# A minibinder interface with phosphoenolpyruvate--glycerone phosphotransferase

The target was phosphoenolpyruvate--glycerone phosphotransferase from Bacillales.

Target sequence: MEHVGIVLVSHSEKAAAGICEILQQVVGEIPVEAAGGLEGGEIGTNFERIQTAIENIHNEKGTIVFYDIGSAQMNAEMAIETLGFENVHLASAPILEGAYLAAVESSVGKSVEEIFVSLNKEFN

Starting minibinder sequence: SNRSAMEELRELERFLERYIREAKERYAVLADSREFRKVIMYFEGALEAAQEAMASKASEELKKFMFNLMKRKTGELVELLKEVAPRELRRLAQ

Structure prediction before any mutation:
Amino acid sequence: MEHVGIVLVSHSEKAAAGICEILQQVVGEIPVEAAGGLEGGEIGTNFERIQTAIENIHNEKGTIVFYDIGSAQMNAEMAIETLGFENVHLASAPILEGAYLAAVESSVGKSVEEIFVSLNKEFN
Amino acid sequence: SNRSAMEELRELERFLERYIREAKERYAVLADSREFRKVIMYFEGALEAAQEAMASKASEELKKFMFNLMKRKTGELVELLKEVAPRELRRLAQ
Repeated sequence: MEHVGIVLVSHSEKAAAGICEILQQVVGEIPVEAAGGLEGGEIGTNFERIQTAIENIHNEKGTIVFYDIGSAQMNAEMAIETLGFENVHLASAPILEGAYLAAVESSVGKSVEEIFVSLNKEFN
Repeated sequence: SNRSAMEELRELERFLERYIREAKERYAVLADSREFRKVIMYFEGALEAAQEAMASKASEELKKFMFNLMKRKTGELVELLKEVAPRELRRLAQ
């Protein structure tokens, strides 16, 4: 069974990787990809890393992208628009809490629409 | 346009730097407003994104595409500030 993929966009490579590790330990084998930091591990976001992460994870079930601060939102929006894939969505929920909820629901086979209902209920 | 992507991104960077500075000066009384600070943070994120695009190895064509998207998003932020700042001024006056 395919699962909704999760992409984690952070200013910190280590922060994105740490959140990814947390999700994988809790929910096991769902698609989660970290896209944090600049080349060389500097603080910031890299448009091409985000693009690659979405490409690696995207499937017919869909993809949800979470972001933290600074340029992460704009870079994520640009990557999504540039790729033009169907069913890739940017979430405004906090990156850790939102991605955790999304990962749990993805692990039980929920759709992007169902996950967004839950995200909106919890964080809006 | 026959302007390079770097020239366009550099103009956007200069616009954002000036716009942010002027907004902070114009709305100095809102320095402690959480809602105003959030909008300023959005502008600062846009400035950072423009700087990252200029520094990237992306092709000329991709950088031009990124510029067009950033310009549109920056326009949305300008409209957001036009809504938030007067609202926060009214709230502060009460």

All structures and outcomes described here were computed, and none was measured in an experiment.

## The glutamates of helix 2

The first variant, E52D, shortened Glu52 in the binder's helix 2. This glutamate lay against target Leu38 and Thr45 and formed hydrogen bonds with target Ser71, Asn75 and both the side chain and backbone of Thr45. The variant was predicted to bind more weakly than the start, which remained the working design. It could not be placed reliably on the target. Aspartate keeps the charge but is a methylene shorter, so it probably fell short of these partners.

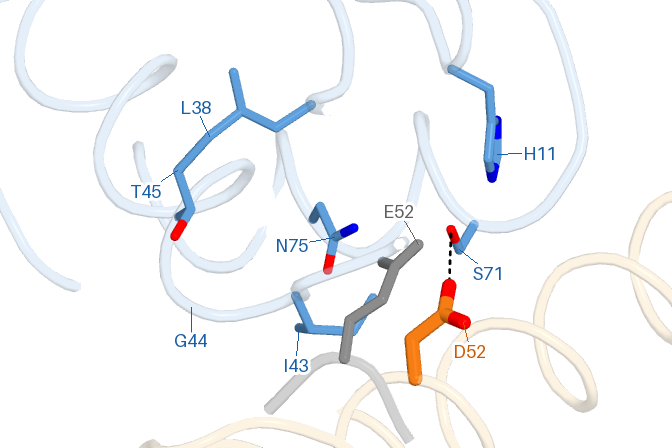
E52D, with the old side chain in gray, the new one in orange and target residues, including Thr45, Ser71 and Asn75, in blue. Here and below, any dashes link polar atoms that lie close in one sampled model; the text goes by what most predictions agree on, which may be fewer bonds.

E52S put a small hydroxyl side chain in place of the same hydrogen-bonding glutamate. Predicted affinity fell sharply, and again the binding geometry was uncertain. Serine lacks both the length and the charge, which may be why it fared worse than aspartate.

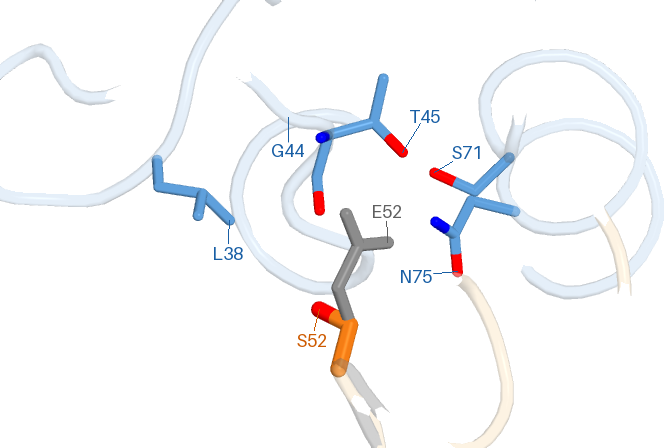
E52S laid onto the earlier design's pose, with target Leu38, Thr45, Ser71 and Asn75.

E48D shortened binder Glu48, which rested on target His11 and Ser71 and hydrogen-bonded to the histidine and to the serine's backbone. The modelled interface deteriorated greatly, leaving no dependable pose to inspect. Hydrogen bonds are sensitive to distance and angle, and this site too seemed to need glutamate's reach.

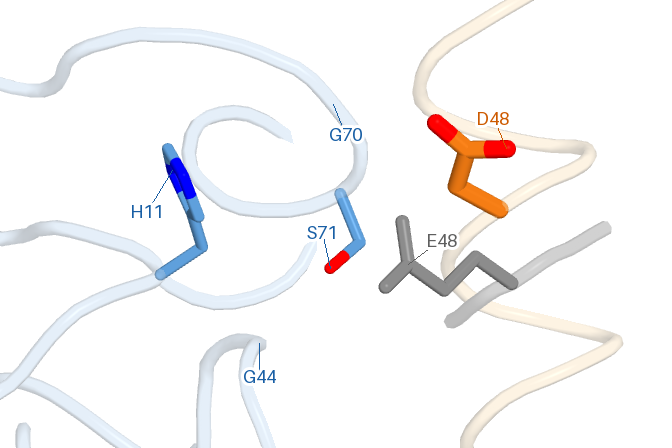
E48D beside target His11, Gly70 and Ser71.

## Opposite target Glu77

K73Y replaced a lysine in the binder's helix 3 that lay along target Met74 and Glu77 and formed salt bridges with target Glu77 and Glu81. The variant was predicted to bind far worse. Its placement was unreliable, but a neutral, rigid ring cannot form those salt bridges, a likely cause of the loss.

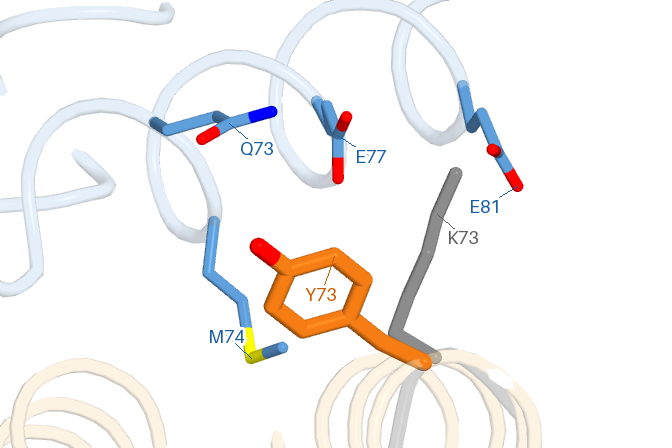
K73Y laid onto the earlier design's pose, with target Met74, Glu77 and Glu81.

Y42R changed a tyrosine in the binder's helix 2 that only grazed target Gln73. Predicted affinity rose sharply, and the variant became the working design. Arg42 settled against Gln73 and formed a salt bridge with target Glu77. Elsewhere, binder Glu52 gained contact with target Gly44, while binder Lys57 lost its salt bridge to target Glu39. The benefit probably came from exchanging a poorly engaged ring for a long cation that could reach the acidic face of the target helix.

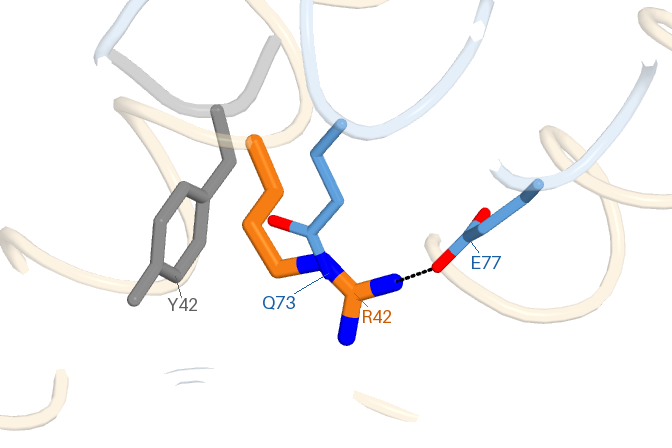
Y42R with target Gln73 and Glu77.

## The nonpolar patch and its borders

M70F introduced an aromatic ring at binder Met70, which touched target Met78. The substitution was expected to hurt badly. Phe70 reached target Met74 as well as Met78, and binder Met66 also met Met78, but binder Glu52 lost contact with target Leu38. The contacts alone do not explain so large a loss; a rigid ring may have fitted less comfortably than flexible methionine.

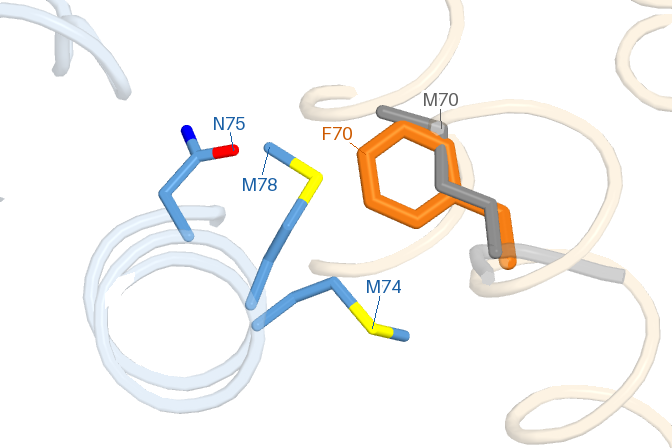
M70F among target Met74, Asn75 and Met78.

M70V placed a shorter, branched side chain at the same contact with target Met78. This variant was predicted to bind much more weakly. Val70 still touched Met78, so the contacts offered no clear cause. Valine may have filled the space less well, and its β-branching is generally unfavorable in a helix.

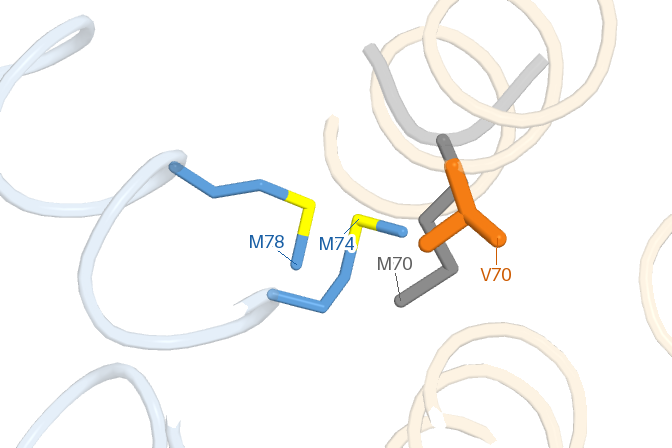
M70V facing target Met74 and Met78.

R42E reversed the charge of binder Arg42, which leaned on target Gln73 and paired with target Glu77. The modelled interface deteriorated severely. Glu42 merely brushed Gln73, and binder Glu52 lost its contacts with target Leu38 and Gly44 and its hydrogen bond to the Thr45 backbone, although binder Met66 gained target Met78. An attraction to Glu77 had probably become a repulsion.

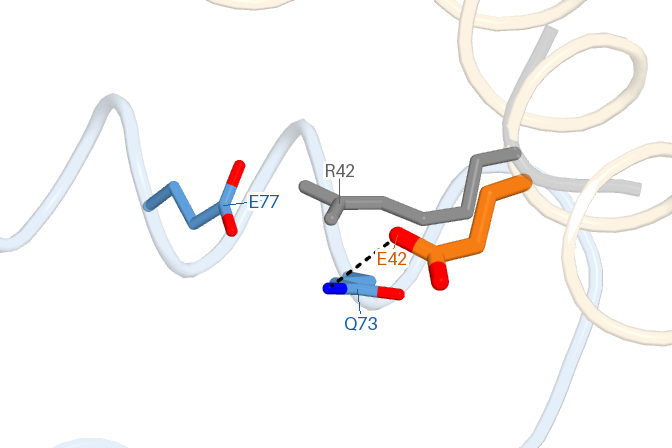
R42E near target Gln73 and Glu77.

L62M altered binder Leu62, which sat against Phe47 and Glu48 of the target. Predicted affinity was essentially unchanged, and leucine was retained. Met62 touched only Phe47, and binder Glu52 lost contact with target Gly44. Either nonpolar side chain apparently covered the phenyl ring adequately.

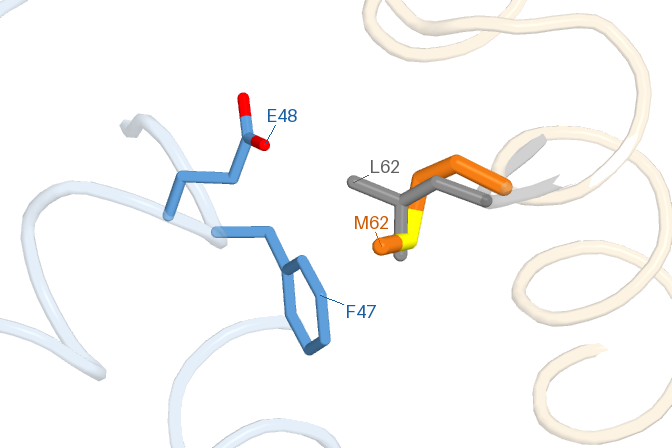
L62M with target Phe47 and Glu48.

## Polar contacts at target His11, Ser71 and Gln73

E48G removed the binder side chain that hydrogen-bonded to target His11 and the backbone of target Ser71. Predicted affinity fell steeply. Gly48 kept only a glancing contact with Ser71. The missing hydrogen bonds were the likely cost, perhaps compounded by glycine's tendency to loosen a helix.

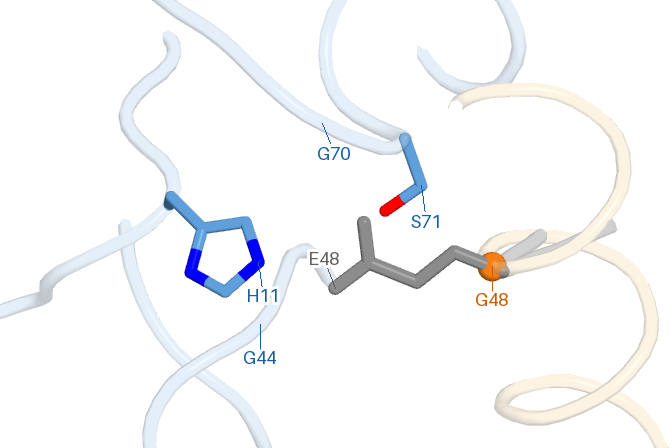
E48G beside target His11 and Ser71.

E48K offered the same target partners, His11 and Ser71, a long cation in place of the binder's glutamate. The variant was predicted to bind worse. Lys48 still rested on Ser71 but lost His11 and the hydrogen bonding. That remaining packing may explain why lysine cost less than the shorter aspartate or glycine. Of the residues tried, only glutamate combined reach with a hydrogen-bond acceptor.

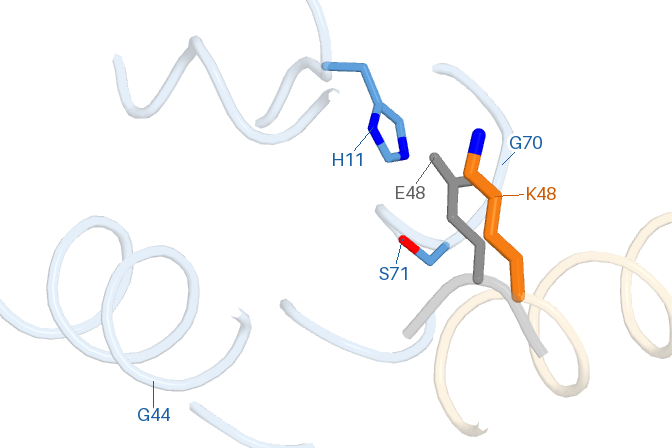
E48K with target His11, Gly44, Gly70 and Ser71.

R42K kept the positive charge at binder Arg42, the partner of target Gln73 and Glu77. The substitution was expected to hurt. Lys42 hydrogen-bonded to Gln73 but made no salt bridge with Glu77. Charge alone therefore seemed insufficient, and arginine's longer side chain and broad guanidinium group probably reached the carboxylate more readily.

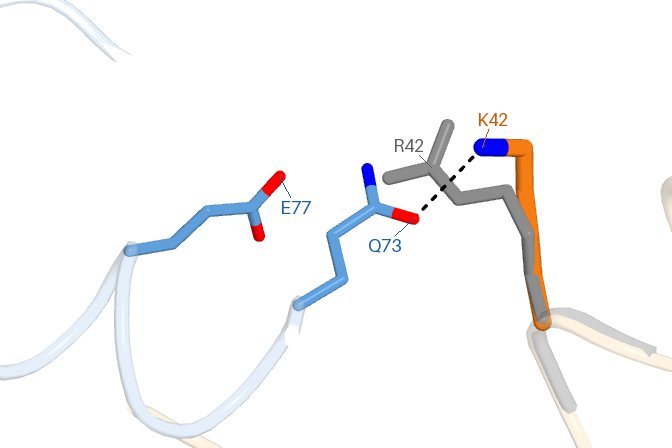
R42K facing target Gln73 and Glu77.

## Along the target helix from Met74 to Thr82

L77D put a carboxylate at binder Leu77, which made only faint contact with target Met74. The modelled interface deteriorated. Asp77 had no consistent partner on the target. So small a contact hardly explains the result; aspartate may also have destabilized helix 3 or been poorly suited to a nonpolar neighborhood.

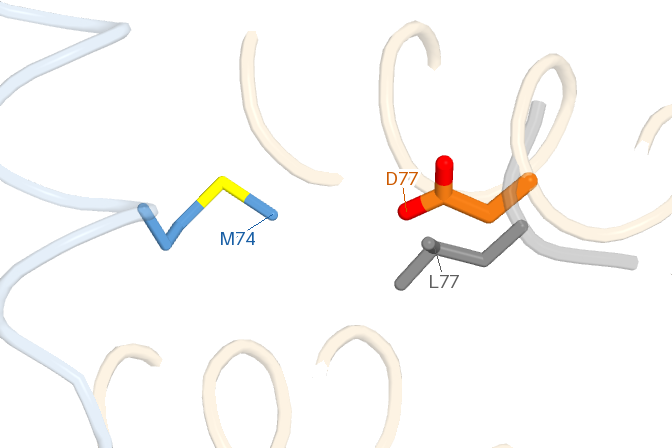
L77D near target Met74.

F65T exchanged binder Phe65, whose ring lay on target Thr82, for a small polar residue. The variant was predicted to bind more tightly, and the working design became Y42R+F65T. Thr65 made no lasting contact with the target, so new interactions did not account for the gain. Possibly the bulky ring had been an awkward fit at this edge of the interface.

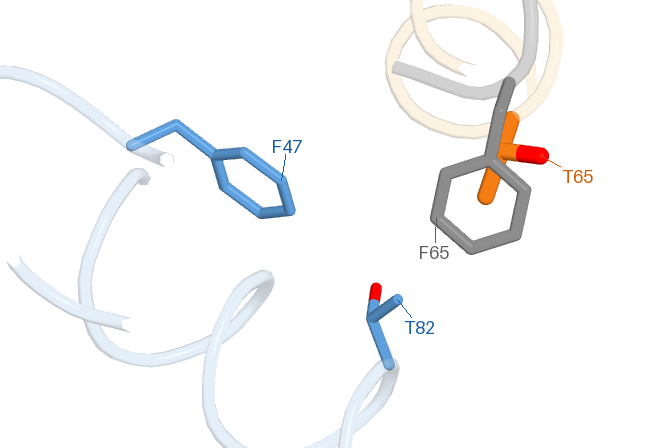
F65T with target Phe47 and Thr82.

A49R enlarged binder Ala49, whose methyl group sat against target Met74. Predicted affinity fell by a wide margin, and no trustworthy arrangement of the complex emerged. Alanine often marks a close approach between helices, and there was probably no room here for a long, charged side chain.

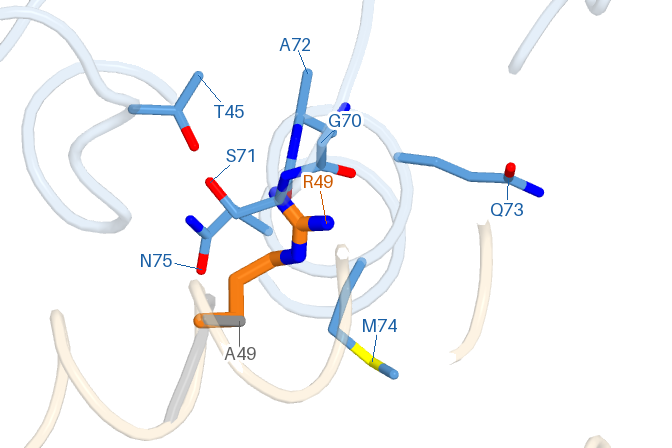
A49R laid onto the earlier design's pose, with target Thr45, Ser71, Met74 and Asn75.

M70Y brought a phenol to binder Met70, the neighbor of target Met78. The variant was predicted to bind more weakly. Tyr70 contacted target Met74 and Met78 and hydrogen-bonded to target Asn75, but binder Lys73 lost its salt bridge to target Glu81. The hydrogen bond may have partly offset the cost of a ring, since the loss was milder than with phenylalanine, although the two were tested in different working designs.

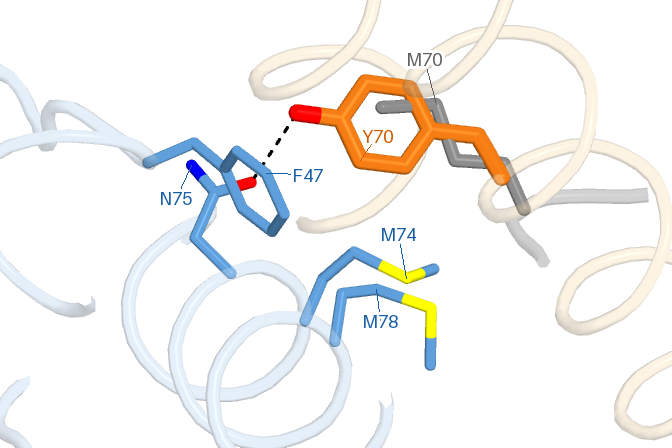
M70Y among target Phe47, Met74, Asn75 and Met78.

M66L changed binder Met66, which in the working design touched target Phe47. The modelled interface improved, and the substitution was carried forward to give Y42R+F65T+M66L. Leu66 spanned target Phe47 and Met78, while binder Ala46 and Met70 both gained contact with target Met74. Compact, helix-favoring leucine seems to have let the nonpolar surfaces settle closer together.

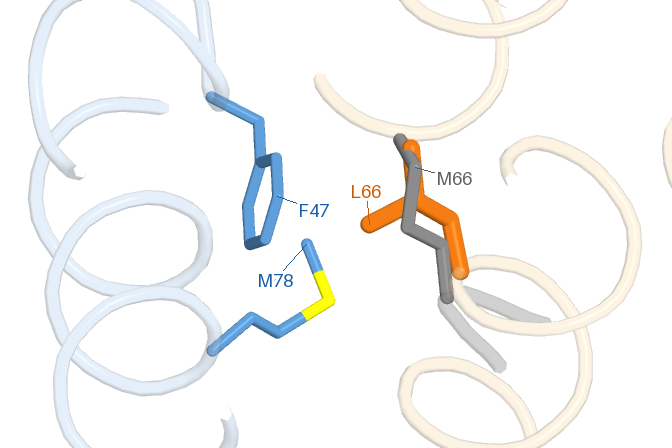
M66L with target Phe47 and Met78.

## On either side of target Met74

G45H added a side chain at binder Gly45, which lightly touched target Gly70 and Ser71. The variant was predicted to bind much worse. His45 lay against Gly70 and hydrogen-bonded to its backbone. However, binder Arg42 lost its salt bridge to target Glu77, binder Lys73 stopped packing against that glutamate, and binder Met70 lost target Met74. The ring probably acted as a wedge, gaining a local bond at the expense of the wider fit.

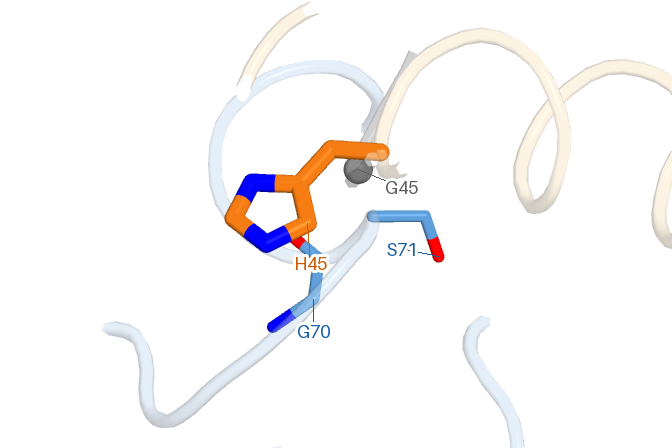
G45H beside target Gly70 and Ser71.

K73Q neutralized binder Lys73, which by then lay across target Met74, Glu77 and Met78 and formed salt bridges with target Glu77 and Glu81. Predicted affinity fell. Gln73 kept only Met74, although binder Leu69 gained contact with Glu81. As with tyrosine, the missing charge was the likely cause, and flexible glutamine may have been easier to accommodate than the ring.

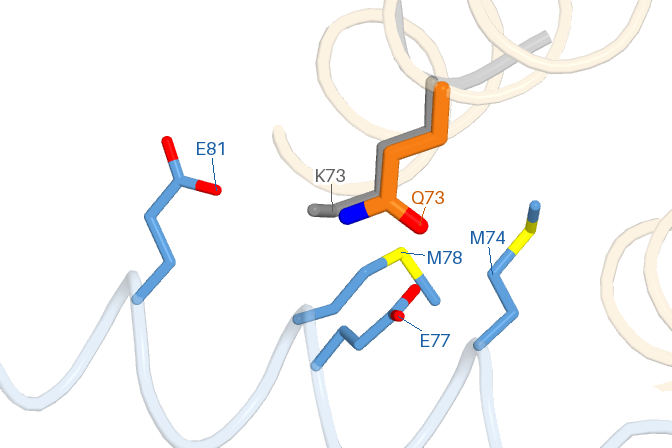
K73Q with target Met74, Glu77, Met78 and Glu81.

## The whole interface

The best design was Y42R+F65T+M66L, which was predicted to bind far more tightly than the start and had a confidently modelled interface.

Final sequence: SNRSAMEELRELERFLERYIREAKERYAVLADSREFRKVIMRFEGALEAAQEAMASKASEELKKTLFNLMKRKTGELVELLKEVAPRELRRLAQ

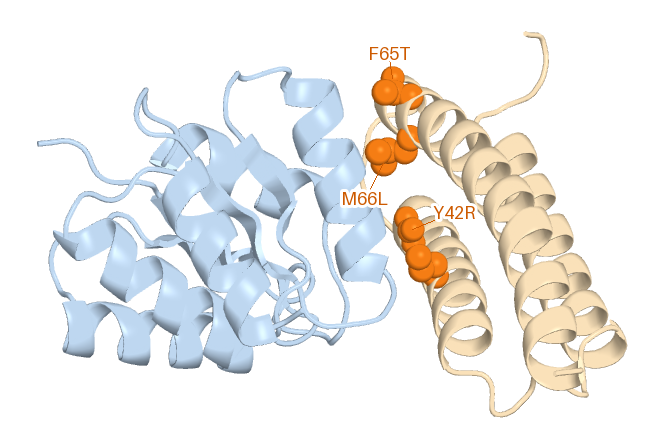
The final complex, with the target in pale blue, the binder in pale orange and the side chains changed by Y42R+F65T+M66L as orange spheres.

The predictions favored full-length glutamates as anchors in the binder's helix 2: Glu48 for target His11 and Ser71, and Glu52 for target Thr45, Ser71 and Asn75. Opposite target Glu77 and Glu81 they favored long cations, namely binder Arg42 and Lys73. Binder Arg72, which was not varied, also paired with Glu81.

Over target Phe47, Met74 and Met78, the predictions favored nonpolar side chains without rings: leucine or methionine at binder position 62, leucine at 66 and methionine at 70, accompanied by the unvaried Leu69. At the binder's margins, threonine was preferred to phenylalanine at 65, and leucine to aspartate at 77.

They argued against shortening either anchor, removing or reversing the charges at binder positions 42, 48, 52 and 73, and placing a ring or valine at 70. They also favored keeping binder Gly45 and Ala49 small, since added bulk there was costly even when it brought a new hydrogen bond.